The site considered here posed a problem of mixed chemistry: a binder had to cover exposed hydrophobic side chains on helices, a strand and a loop while accommodating acidic residues and backbone polar groups beside them. The target was the leucine-responsive regulatory protein of Pseudomonas, possibly a single domain of it, and the binder was a nanobody. All structures and binding outcomes came from computational prediction, and none was measured experimentally.

Target sequence: MRGYHASINTEMLGYAITAFVQVALDQKDTDHMKAFEESITAFEQVIGCHCISGVYDYQLTILATDLAEFSEFARKNINGFPGVKDVCTSFVVKEVKAPVNLMVSR

Starting nanobody: QVQLQESGGGLVQAGGSLRLSCAASGNTRVLRDVGWYRQAPGKEREFVAAILLDTITEYADSVKGRFTISRDNAKNTVYLQMNSLKPEDTAVYYCASFIYDYWGQGTQVTVSS

Co-folded model of the target and the binder:
């Protein structure tokens, strides 16, 4: 038997909202990017943060109990973070395939 | 270039009703995920209601049962129906898109006692 891990249903943890937030910074030097990364990863609501290629610099995965909590969090801590140039938000409306455990994968 | 425009504000007596409208110029995709917020003098802006797509709605506890958010896709407009208004509902009301964080200029609602 492989895959002793179980997917955690975010709704069972009281989170009704999953959002993917893409963020572009004005300045992409090491200091500004490090400051953003340190600030954003300190929040428990941010369960994922990837530095990505393309138009945006980061993709965040954010959980919230409702839209009011998400809106307050994002406006204050993402859109309001110094140096954020642009933000694009998408809400999960249906999980078509849950993440799988990629044991010993690189 | 996309702009959001609120309309429908005004002066109303307590117990009365108003319907606010939020329309977008240009690309109507920004209206798919919209929230209403309000800011009273001396207070921080607070969440009022939101609609995602056509069906997912949420309301602040202070307005639940009195306010209804809806969208008319034929008119590309999001509405906030405000019933049983109270003086505490007096504020500037803003609509905002969640997708790109676009905000309108606001519309004043004043509820007299």
């Amino acid at each position: 038997m492989r895959g002793y891990h179980a997917s955690i249903n975010t709704e069972m943890l009281g989170y009704a909202i999953t959002a993917f937030v893409q963020v572009a910074l004005d300045q992409k030097d090491t200091d500004h990017m490090k400051a953003f990364e340190e600030s954003i990863t300190a929040f428990e609501q941010v369960i994922g943060c990837h530095c990505i290629s393309g138009v945006y610099d980061y993709q965040l995965t954010i959980l919230a109990t409702d839209l009011a909590e998400f809106s307050e969090f994002a406006r204050k801590n993402i859109n309001g973070f110094p140096g954020v140039k642009d933000v694009c938000t998408s809400f999960v409306v249906k999980e078509v395939k849950a993440p799988v455990n990629l044991m010993v994968s690189r | 270039q996309v702009q959001l425009q609120e309309s429908g504000g005004g002066l109303v007596q307590a117990g009365g009703s108003l319907r606010l409208s939020c329309a977008a110029s240009g690309n109507t995709r920004v209206l798919r995920d919209v929230g209403w917020y309000r800011q009273a003098p001396g207070k921080e802006r607070e969440f009022v209601a939101a609609i995602l797509l056509d069906t997912i709605t949420e309301y602040a506890d202070s307005v639940k049962g009195r306010f209804t958010i809806s969208r008319d896709n034929a008119k590309n407009t999001v509405y906030l129906q405000m019933n049983s208004l109270k003086p505490e509902d007096t504020a500037v009301y803003y609509c905002a898109s969640f997708i790109y964080d676009y905000w309108g200029q606001g519309t004043q609602v004043t509820v007299s006692s």

Residues were numbered sequentially along each chain, without an antibody numbering scheme. In the starting model, the nanobody's CDR1 and CDR2 lay against target L67, F91 and V93, CDR3 ran along the strand bearing target C88 and T89, and framework residues met target A68, S71 and R75. Every mutation was made in the nanobody and compared with the template, the best design up to that point.

In trial 1, E58→V in CDR2 was predicted to destabilize the complex severely. The glutamate had hydrogen-bonded to the backbone of target L67 and A68, despite lying near the like charge of target D66. The variant could not be placed reliably, suggesting that a branched, nonpolar side chain suited this polar spot poorly.

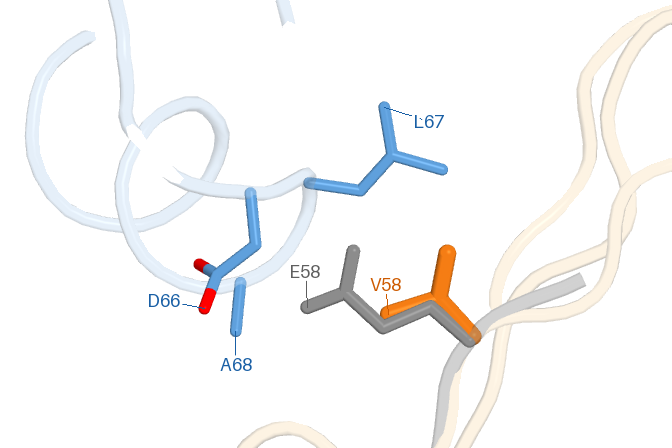
E58→V laid onto the earlier pose by target D66, L67 and A68, with the old side chain gray, the new one orange and target residues blue. These views use one predicted model apiece and draw its polar contacts as dashes; only those that persist from model to model count as bonds in the text.

Trial 2 introduced F98→M in CDR3, and the modelled interface improved. The ring had rested against target F70, S71 and F91, whereas methionine kept F91 and reached L67. Its flexible chain may have fitted this hydrophobic patch more easily. Although nanobody E44 now approached the similarly charged target E72, the variant became the template.

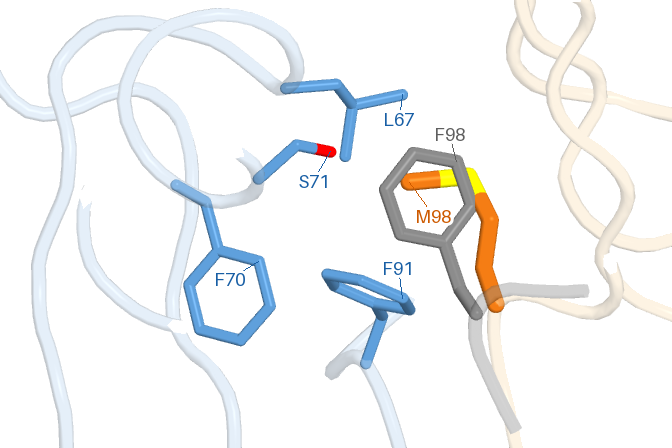
F98→M with target L67, F70, S71 and F91.

With L53→G in CDR2, trial 3 ranked far worse. Glycine gave up the leucine's contact with target V93, and nanobody E58 lost its hydrogen bond to the target A68 backbone. Removing the side chain probably both uncovered the valine and loosened the loop.

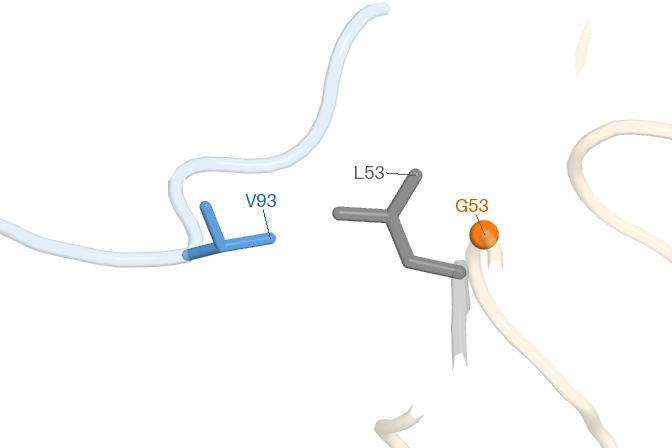
L53→G with target V93.

Trial 4 combined D33→E in CDR1 with I99→L in CDR3, and the predicted effect was strongly negative. The aspartate had only grazed target F91, and the isoleucine had shared a backbone hydrogen bond with target T89. No dependable binding mode emerged, and neither conservative mutation could be singled out.

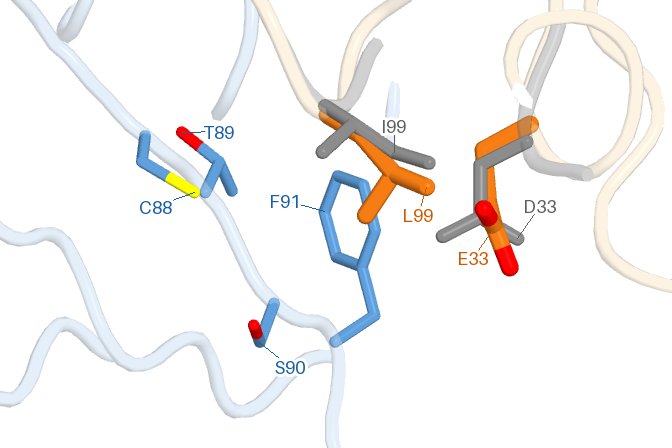
D33→E and I99→L with target C88, T89, S90 and F91.

Predicted affinity was higher after Y100→K in CDR3, the mutation of trial 5. Tyrosine had simply lain against target C88. Lysine preserved that contact while adding a salt bridge to target D86 and a hydrogen bond to target Y56. A long aliphatic stem with a charged tip apparently served both parts of this subsite, and K100 was carried forward.

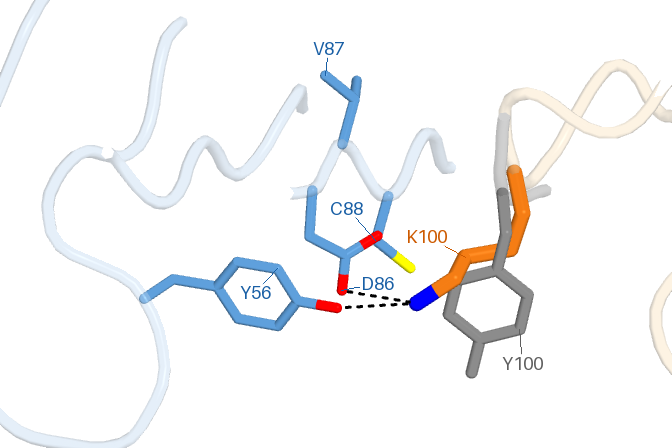
Y100→K with target Y56, D86, V87 and C88.

Trial 6 paired A50→W in CDR2 with K100→L, and the modelled interface deteriorated sharply, leaving no trustworthy pose. Leucine could not replace the lysine's polar bonds to target D86 and Y56, and tryptophan may have been too bulky where alanine had just brushed target L67. Either could have been responsible.

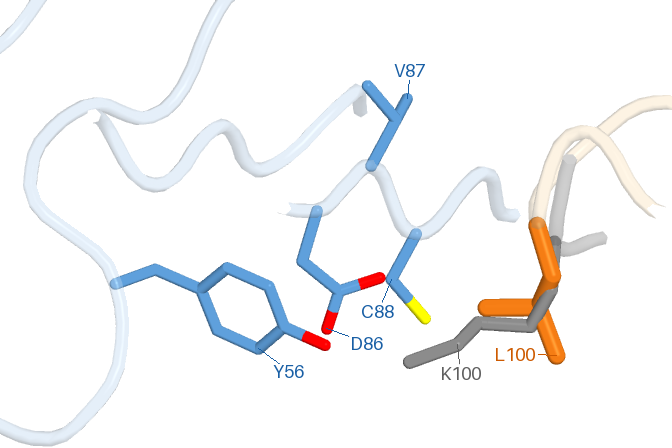
K100→L laid onto the earlier pose, with target Y56, D86, V87 and C88.

In trial 7, L52→M in CDR2 together with I99→K ranked far worse. L52 had bridged target L67 and F91, and I99 had bonded to the target T89 backbone. The pose became uncertain; a changed hydrophobic shape or the new charge beside the strand could have been the cause.

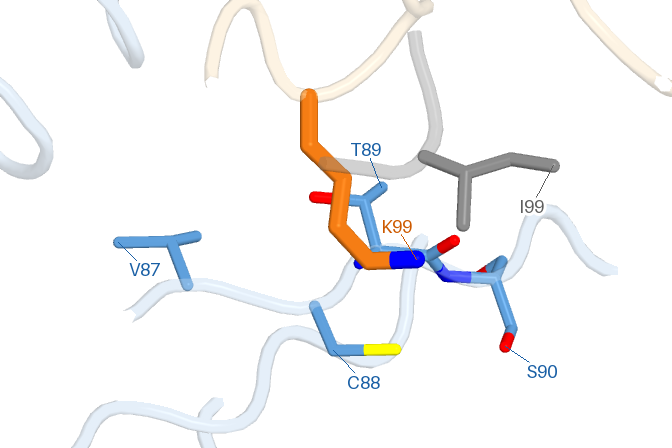
I99→K laid onto the earlier pose, with target V87, C88, T89 and S90.

Trial 8, K100→F with D101→N in CDR3, gave lower predicted affinity. Phenylalanine still touched target C88 but lost the bonds to D86 and Y56, while asparagine retained the aspartate's contact with target N79. The lost polar bonds were the likelier explanation, although the mutations were not tested apart.

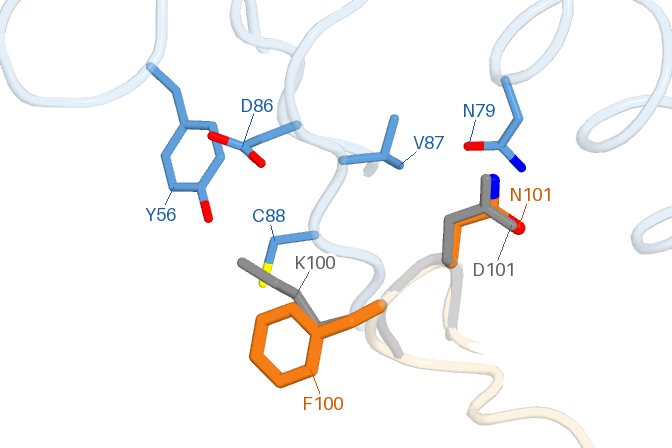
K100→F and D101→N with target Y56, N79, D86, V87 and C88.

V30→G in CDR1, examined in trial 9, was predicted to destabilize the complex greatly, and the variant had no convincing placement. The valine had made no persistent contact with the target, so contacts did not explain this result. Glycine may have made the loop too flexible.

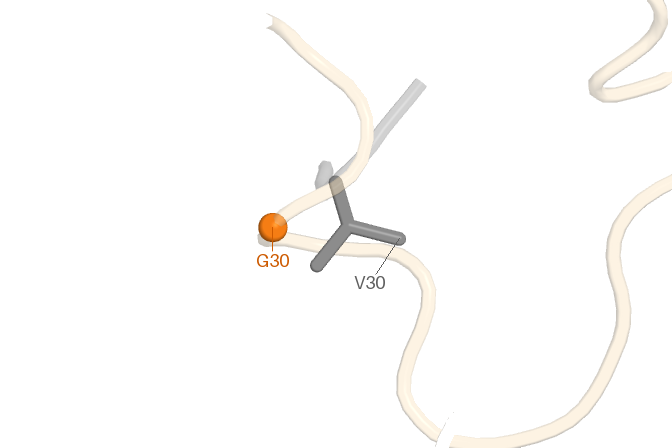
V30→G, with no target residue near enough to be drawn.

For I56→W and E58→M, both in CDR2, the predicted effect in trial 10 was strongly negative. Tryptophan kept the isoleucine's contact with target V93, but methionine touched only target L67 and formed none of the glutamate's hydrogen bonds. Nanobody L52 also left target L67, and D101 left target N79, hinting that the larger ring, the lost polarity or both had shifted the binder.

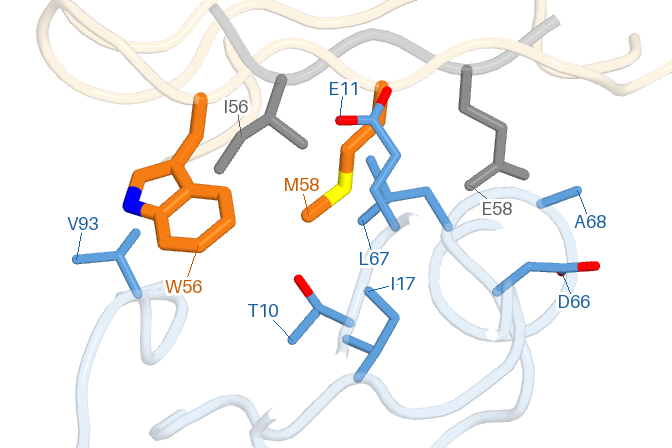
I56→W and E58→M with target T10, E11, I17, D66, L67, A68 and V93.

Trial 11 made the single mutation I56→L and ranked worse. Unlike isoleucine, leucine did not stay in contact with target V93. Since the two are isomers, the position of the branch presumably mattered.

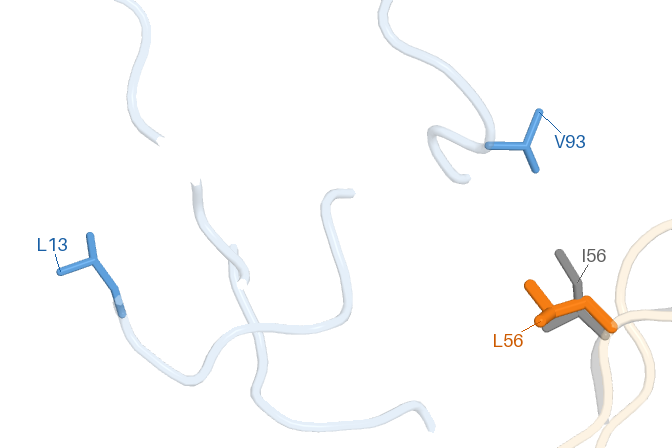
I56→L with target L13 and V93.

The modelled interface deteriorated greatly with K100→P in trial 12, and no reliable complex was obtained. Proline had no amine to offer target D86 or Y56, and its ring may also have distorted the backbone next to the bond between nanobody I99 and target T89.

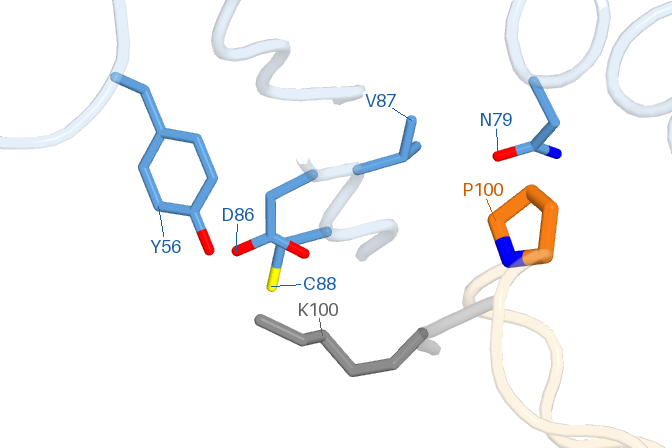
K100→P laid onto the earlier pose, with target Y56, N79, D86, V87 and C88.

In trial 13, L52→N with D101→G gave much lower predicted affinity and an unresolved pose. A polar amide replaced the leucine that had covered target L67 and F91, and glycine removed the side chain that had met target N79. Both were plausible causes.

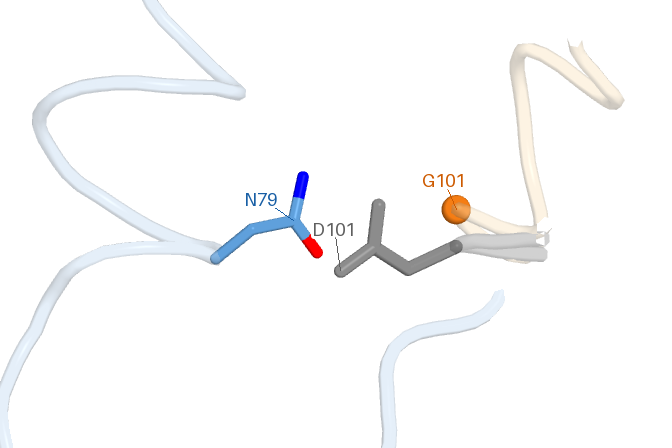
D101→G laid onto the earlier pose, with target N79.

Trial 14, E58→S, ranked about level with the template and was not adopted. Serine touched target L67 but lost the hydrogen bonds to the target backbone, and nanobody D101 parted from target N79. Relief of the repulsion from target D66 may have offset these losses. The hydrogen bonds were therefore dispensable in the model, and their loss alone was unlikely to explain the valine result.

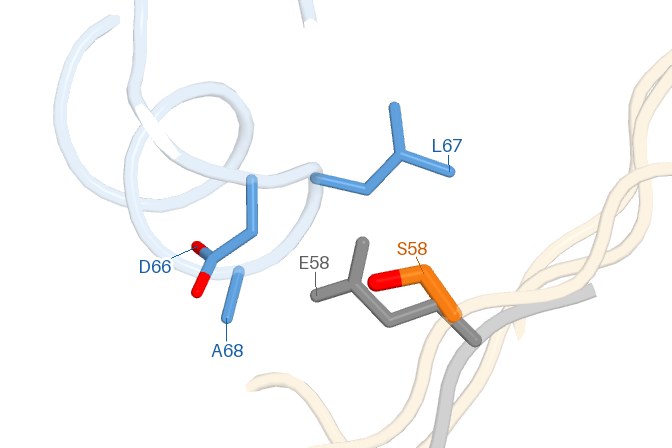
E58→S with target D66, L67 and A68.

The predicted effect of I99→G in trial 15 was negative. The backbone hydrogen bond to target T89 survived, so the contacts gave no reason. A β-branched residue may have held this segment in an extended shape better than glycine could.

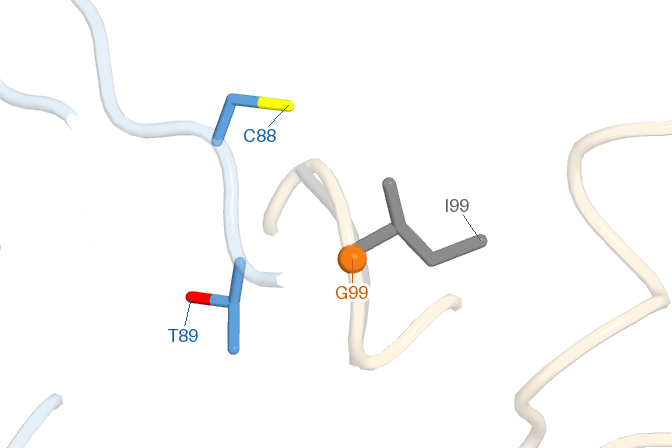
I99→G with target C88 and T89.

Trial 16 combined D33→A with L52→I and was predicted to stabilize the complex. Alanine settled against target F91, which aspartate had only skimmed, and isoleucine maintained contact with target L67 and F91. Nanobody A50 closed onto target L67 and E44 moved away from target E72, though I56 lost touch with target V93. Removing a charge beside the aromatic ring and reshaping the hydrophobic contact could each have helped. Both mutations entered the template.

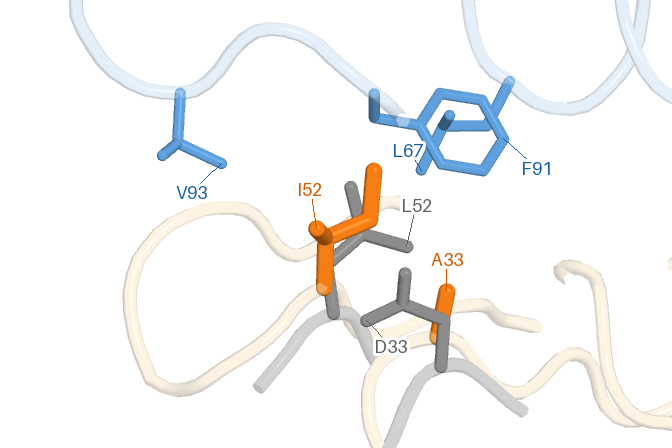
D33→A and L52→I with target L67, F91 and V93.

The best design overall carried D33→A, L52→I, F98→M and Y100→K. It ranked far better than the start, and its predicted interface was of moderate confidence.

Final nanobody: QVQLQESGGGLVQAGGSLRLSCAASGNTRVLRAVGWYRQAPGKEREFVAAIILDTITEYADSVKGRFTISRDNAKNTVYLQMNSLKPEDTAVYYCASMIKDYWGQGTQVTVSS

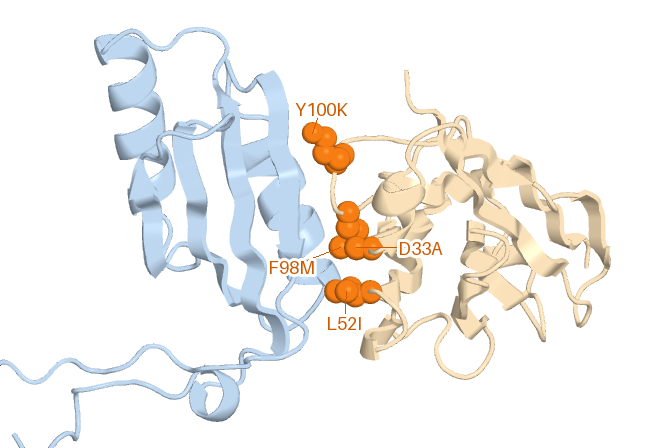
The final complex, with the target pale blue, the binder pale orange and side chains differing from the start as orange spheres.

The predictions favored covering target L67 and F91 with small or medium nonpolar side chains, here nanobody A33, A50, I52 and M98, with L53 against target V93. Along the target strand, they favored isoleucine at nanobody position 99, backbone-bonded to T89, and lysine at 100 to engage target D86, Y56 and C88 together. Nanobody position 58 accepted a polar residue, either glutamate or serine, and position 56 did better with isoleucine than leucine. Framework Y37 and F47, never varied, stayed against target S71 and A68, as did D101 against target N79. The predictions disfavored glycine at nanobody positions 30, 53 and 99, valine at 58 and proline at 100. Tryptophan at 50 or 56, methionine at 58, a polar residue at 52 and hydrophobic replacement of K100 by leucine or phenylalanine were also suspect, but were seen only in paired mutations.